# An antibody Fv against the BamA POTRA domain

The target was a POTRA domain of outer membrane protein assembly factor BamA from Neisseria meningitidis serogroup B.

Target sequence: PTIGSLNITGAKMLQNDAIKKNLESFGLAQSQYFNQATLNQAVAGLKEEYLGRGKLNIQITPKVTKLARNRVDIDITIDEG

Starting Fv, numbered sequentially along each chain: VH: QVQLVQSGAEVKKPGSSVKVSCKASGGSIRRYAISWVRQAPGQGLEWMGWIHLLFSHINYAQKFQGRVIITADESSNTAYMELNSLKSEDTAVYYCAKSNVGVLTENDDDSNWGFDIWGQGTMVTVSS VL: DIVLTQTPLSLPVSLGDQASISCRSSQSVVFSDGKTYLHWYLQKPGQSPKLLIYKVSNRASGVPDRFSGSGSGTDFTLKISRVEAEDLGVYFCSQYDPAPQFTFGAGTKLELK

All structures and binding outcomes here came from computer prediction, and none was measured.

## The CDR-H3 loop

The first mutant changed VH Leu104 to Asn and VH Thr105 to Val. The leucine had rested against BamA's Leu14, Ile19, Asn22, Leu46 and Glu49, while the threonine only grazed its Ala18. Computed binding went down sharply, and no reliable pose emerged. A polar amide probably suited that largely greasy patch poorly, though the two mutations could not be separated.

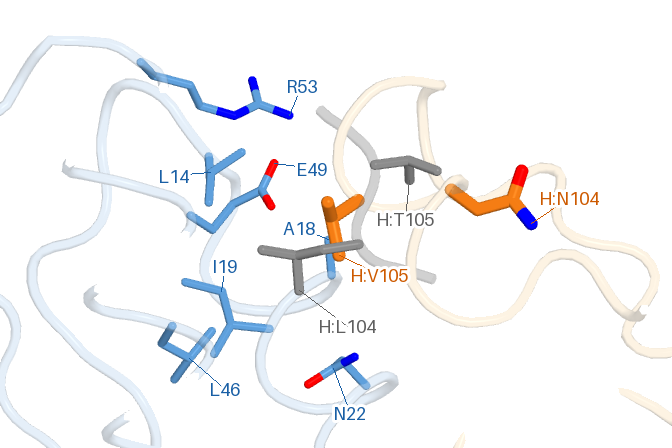
VH Leu104 to Asn and Thr105 to Val, overlaid on the earlier pose near target Leu14, Ala18 and Ile19, with old side chains gray, new ones orange and target residues blue. Throughout, dashed lines are the polar contacts of just the one model drawn; the text follows the consensus of the predictions, so the two can differ.

Next came VH Thr105 to Pro, replacing the residue that brushed target Ala18. Computed binding went down. Proline settled against Ala18, but VH Trp50 lost touch with target Phe26, so the rigid ring may have shifted how the antibody sat.

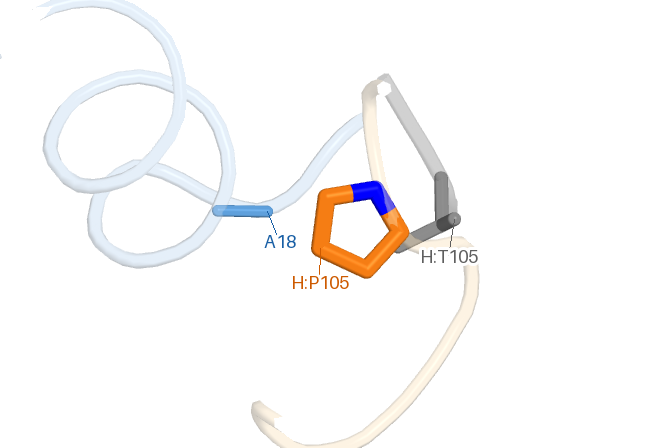
VH Thr105 to Pro, with target Ala18.

VH Gly102 to Trp altered a residue whose backbone hydrogen-bonded to target Asn22 and Ser25. The result was a steep fall in computed binding, with no dependable placement of the antibody. Where a backbone comes that close to a helix, there is presumably little room for a side chain.

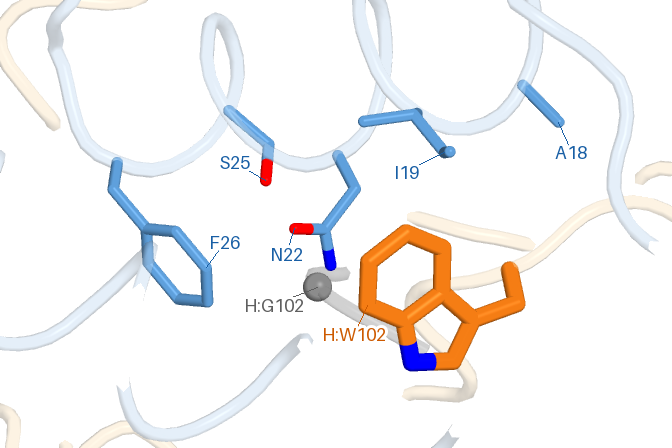
VH Gly102 to Trp, overlaid on the earlier pose near target Asn22, Ser25 and Phe26.

## Around the target's Phe26 and Lys21

Now consider VH His57 to Phe together with VL Tyr96 to Asn. The histidine had leaned on target Phe26, and the tyrosine had hydrogen-bonded to the backbone of target Ser25. Computed binding went up, and this mutant became the running best.

VH Phe57 kept Phe26 and also reached target Thr38, Gln41 and Ala42, while VL Asn96 made no lasting contact. Elsewhere, VH Leu104 and Glu106 gained backbone hydrogen bonds with target Arg53 and Gln15, respectively. A less polar ring plausibly fitted better beside Phe26, but either mutation could have contributed.

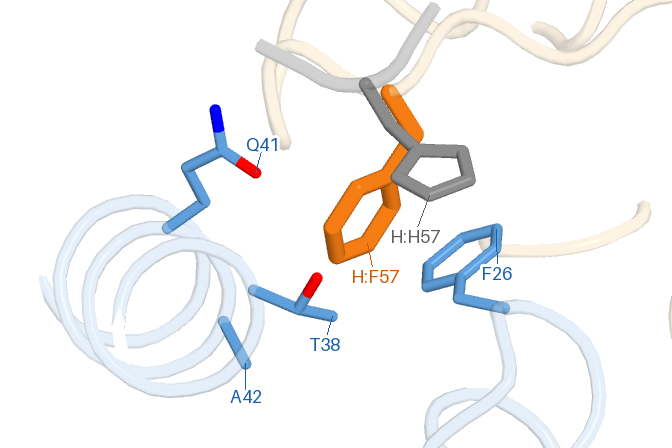
VH His57 to Phe, with target Phe26, Thr38, Gln41 and Ala42.

With VH Trp113 to Ile, the residue replaced had been lying across target Lys21, Asn22 and Ser25. Down went computed binding, by a wide margin. Isoleucine held no stable contact, and VL Phe31 and Asp33 also lost packing against that helix. The broad indole probably both covered the surface and supported its neighbors.

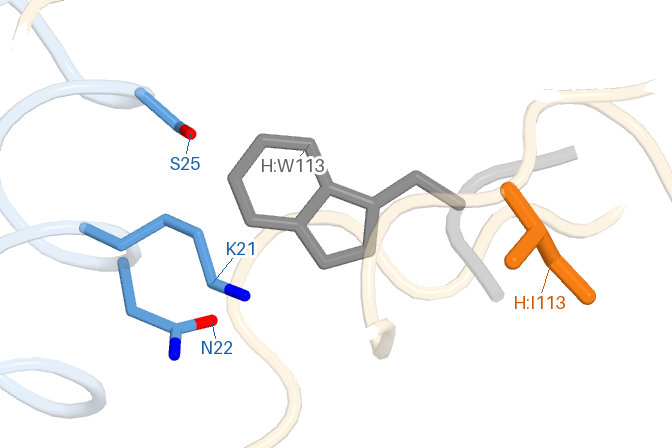
VH Trp113 to Ile, with target Lys21, Asn22 and Ser25.

## The Glu48 and Glu49 helix and its surroundings

The next mutant paired VH Leu54 to Lys with VH Asp109 to Gln. The leucine had sat against target Gly45, and the aspartate had skimmed target Gln15. Computed binding rose, so both mutations were carried into the running best.

The lysine lay along target Gly45 and Glu48 and formed a salt bridge with Glu49, which VH Arg31 gave up. The glutamine had no persistent partner. A long, positive side chain seemed well matched to this acidic stretch, although its share of the gain was not isolated.

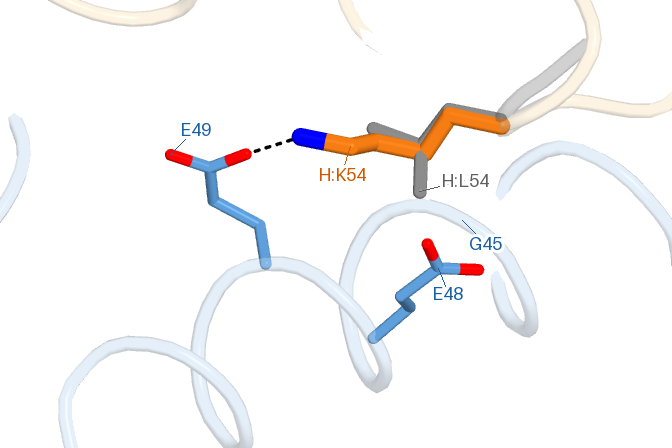
VH Leu54 to Lys, with target Gly45, Glu48 and Glu49.

Then came VH Arg30 to Gly with VH Leu104 to Phe. The arginine had formed a salt bridge with target Glu48, and the leucine had contacted target Leu14, Ile19, Asn22 and Glu49. This pair lowered computed binding. The phenylalanine extended to target Ala18 and Leu46, but glycine offered no contact, and VH Lys54 slipped off Glu48. Losing the hold on that glutamate may have outweighed the added packing.

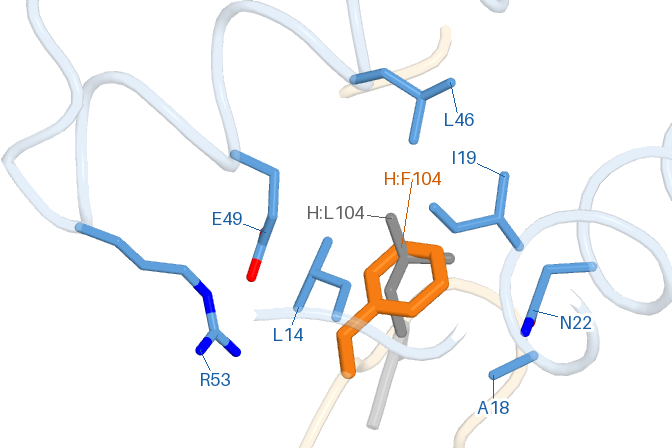
VH Leu104 to Phe, with target Leu14, Ala18, Ile19, Asn22, Leu46 and Glu49.

## The helix from Lys21 to Ser25

VH Gly102 to Gln arrived alongside VL Phe31 to His. In the running best, the glycine's backbone bonded to target Asn22, and the phenylalanine covered target Lys21 and Glu24. Computed binding dropped heavily, and the pose could not be assigned with confidence. Crowding at VH position 102 was again a likely cause, though the VL mutation may have added to it.

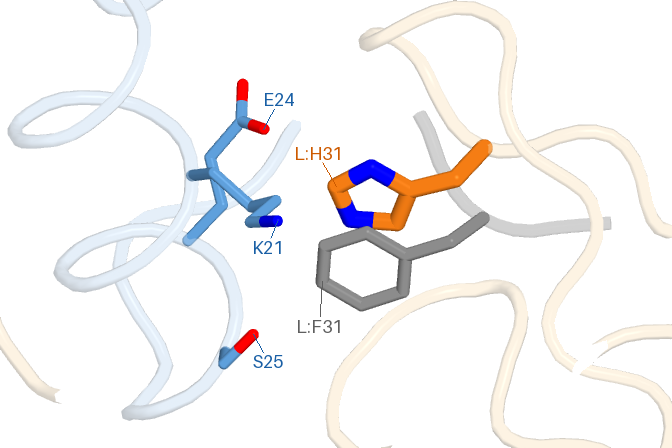
VL Phe31 to His, with target Lys21, Glu24 and Ser25.

The same residues, with the same original contacts, were then changed as VH Gly102 to Glu and VL Phe31 to Tyr. Here too, computed binding went far down. The glutamate lacked the bond to target Asn22 and merely brushed Arg53, while the tyrosine kept target Lys21 but not Glu24. Aromatic, neutral polar and acidic replacements had now all accompanied large losses, suggesting a need for glycine's small size or backbone freedom.

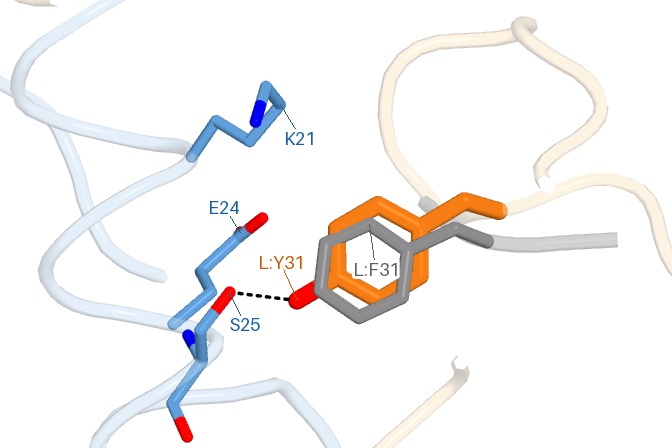
VL Phe31 to Tyr, with target Lys21, Glu24 and Ser25.

## CDR-H2 and its neighbors

Take VH Phe57 to Trp combined with VH Ser111 to Tyr. In the running best, the phenylalanine's steady partner was target Phe26, and the serine lightly touched target Lys21. The mutant suffered a large loss of computed binding. Tryptophan reached target Leu23 and Ala42 as well as Phe26, while tyrosine found no regular partner. Either bulky ring might have strained the fit, but the contacts did not explain the loss.

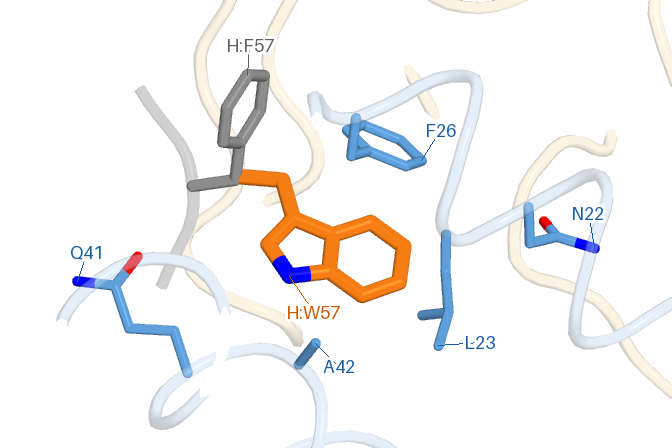
VH Phe57 to Trp, with target Leu23, Phe26 and Ala42.

VH Arg30 to Asn and VH Ser56 to Gln followed, replacing the salt bridge partner of target Glu48 and a small residue nestled against target Gln41. Computed binding fell a long way. Asparagine made no stable contact, glutamine only skimmed Gln41, and VH Lys54 again left Glu48. The missing positive charge was a likely contributor, perhaps compounded by the longer side chain at VH position 56.

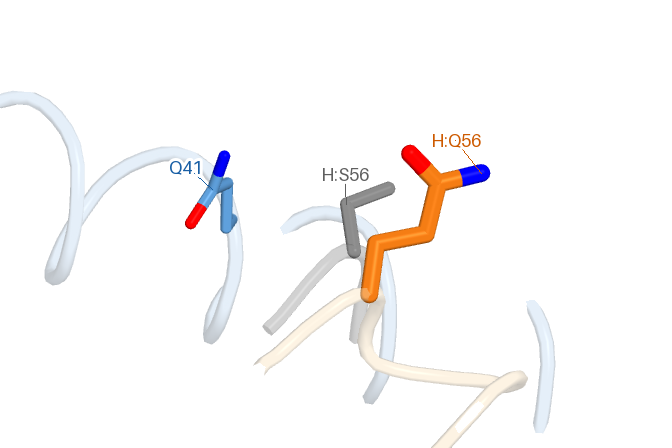
VH Ser56 to Gln, with target Gln41.

What about VH Phe55 to Lys, where the ring had been seated among target Phe26, Ala42 and Gly45? It sent computed binding steeply down. Lysine gained a hydrogen bond to target Asn22 and a salt bridge with Glu49, but lost Ala42, and VH Ser56 came away from target Gln41. Notice the contrast with VH position 54: one residue along, a salt bridge apparently could not repay the loss of a ring in a nonpolar site.

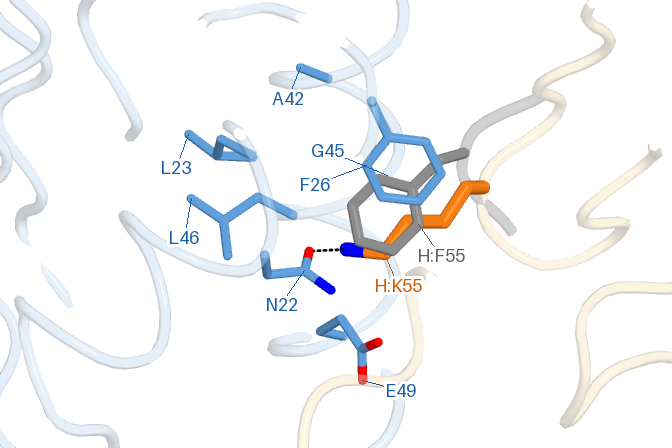
VH Phe55 to Lys, with target Asn22, Phe26, Ala42, Gly45 and Glu49.

Another mutant combined VH Phe57 to Ile with VL Pro98 to Gln. The phenylalanine had rested on target Phe26, and the proline had made glancing contact with target Glu24, Ser25 and Gly27. Computed binding declined. Isoleucine still met Phe26, glutamine remained peripheral, and VL Lys55 came near the like charge of target Lys21. A branched chain may have matched Phe26 less well than a flat ring, though the VL mutation clouded that reading.

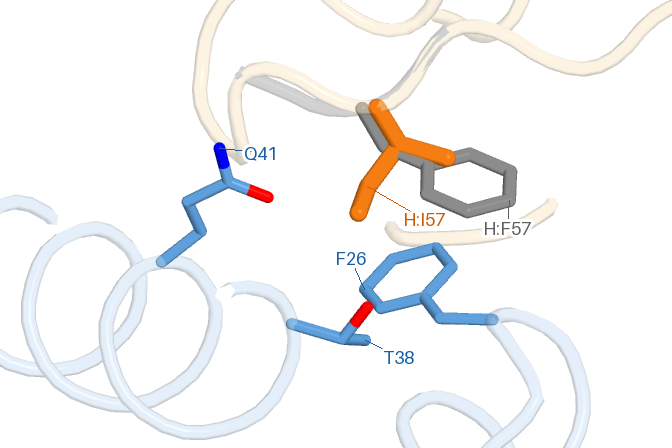
VH Phe57 to Ile, with target Phe26, Thr38 and Gln41.

VH Phe57 to Met changed that same partner of target Phe26 on its own. Computed binding went down once more, even though methionine touched target Thr38, Gln41 and Ala42 in addition to Phe26. Being hydrophobic was apparently not enough. Together with the histidine, tryptophan and isoleucine versions, this suggested a preference for a nonpolar ring of phenylalanine's size.

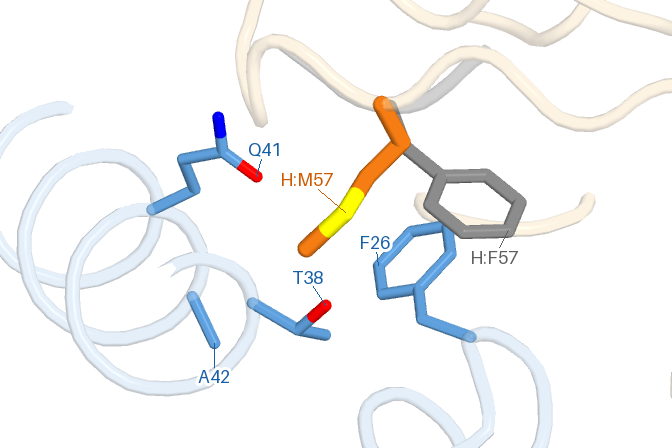
VH Phe57 to Met, with target Phe26, Thr38, Gln41 and Ala42.

## The Leu14 and Ile19 patch and nearby loops

VH Leu104 to Phe now appeared alone, replacing the leucine that met target Leu14, Ile19, Asn22 and Glu49. Computed binding went up, giving a new running best. The ring kept those partners and added target Ala18, with a backbone hydrogen bond to Arg53. VH Val101 also reached target Phe26, and VH Asp108 closed in on Ala18 and Lys21.

The larger ring probably filled the patch better and helped seat the loop. Recall that this mutation had lost ground on the same background when paired with VH Arg30 to Gly, which pointed to the arginine's removal as the cause of that loss.

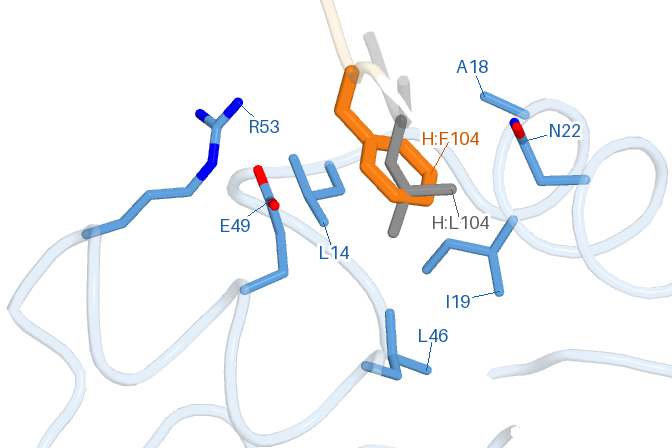
VH Leu104 to Phe, with target Leu14, Ala18, Ile19, Asn22, Glu49 and Arg53.

Next, VH Phe104 to Ile replaced that same ring, while VL Pro100 to His changed a residue just brushing target Ser25. There was a large drop in computed binding. Isoleucine retained target Leu14, Asn22 and the Arg53 bond but lost Ala18, Ile19 and Glu49, and histidine had no consistent contact. Branching close to the backbone may have left the patch underfilled, though the proline's loss could also have mattered.

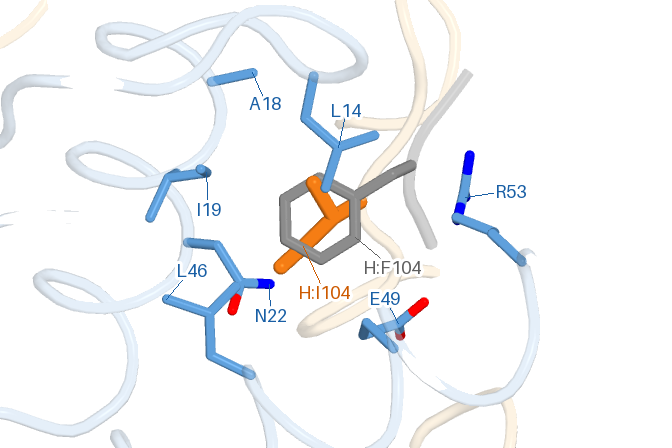
VH Phe104 to Ile, with target Leu14, Ala18, Ile19, Asn22, Glu49 and Arg53.

VH Ser56 to Asn came with VH Val103 to Asn. The serine had lain against target Gln41, and the valine had grazed target Asn22. Computed binding went down markedly. VH Asn56 still met Gln41, while VH Asn103 made no lasting contact. Changes this modest did not account for the size of the loss; an altered loop shape was one possibility.

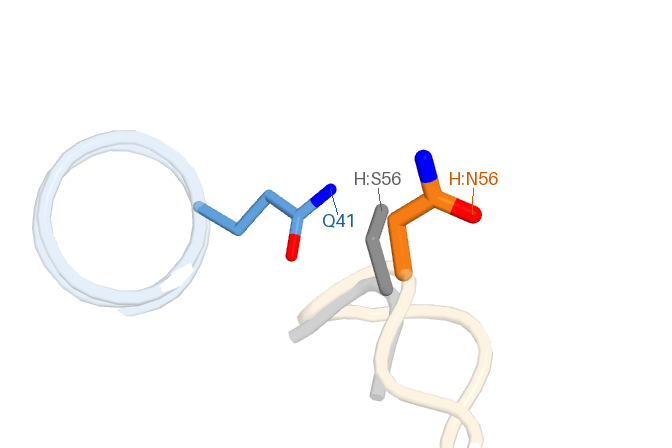
VH Ser56 to Asn, with target Gln41.

## What the predictions favor

The best design overall carried VH Leu54 to Lys, His57 to Phe, Leu104 to Phe and Asp109 to Gln, plus VL Tyr96 to Asn. Its computed binding was far above that of the starting Fv, and its interface was predicted with confidence.

Final sequence: VH: QVQLVQSGAEVKKPGSSVKVSCKASGGSIRRYAISWVRQAPGQGLEWMGWIHLKFSFINYAQKFQGRVIITADESSNTAYMELNSLKSEDTAVYYCAKSNVGVFTENDQDSNWGFDIWGQGTMVTVSS VL: DIVLTQTPLSLPVSLGDQASISCRSSQSVVFSDGKTYLHWYLQKPGQSPKLLIYKVSNRASGVPDRFSGSGSGTDFTLKISRVEAEDLGVYFCSQNDPAPQFTFGAGTKLELK

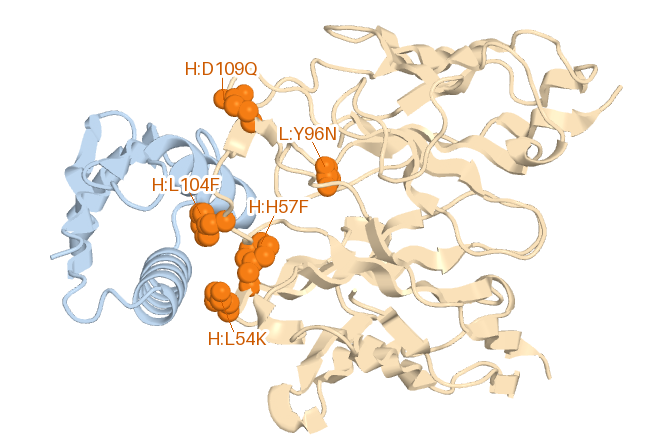
The whole final complex, with the target pale blue, the Fv pale orange and side chains that differ from the start as orange spheres.

So what did this target want? The predictions favored aromatic rings on its two helices: VH Phe55 and Phe57 around target Phe26, VH Phe104 on the Leu14 and Ile19 patch, and VH Trp113 across target Lys21 to Ser25. Among these, they favored glycine at VH position 102, with its backbone bonded to target Asn22.

Around that core, they favored complementary charge, with VH Arg30 and Lys54 facing target Glu48 and Glu49. VH Asp108 and VL Asp33 paired with target Lys21 in the final model, although neither was varied. Keeping VH Ser56 small and VL Phe31 unchanged also looked prudent, but that evidence came only from double mutants.

The predictions argued against adding a side chain at VH Gly102, putting proline at VH position 105, removing the charge of VH Arg30, or trading the core rings for aliphatic or charged residues. Extra contacts alone did not ensure better computed binding; what seemed to count was a side chain whose shape and polarity fitted its site.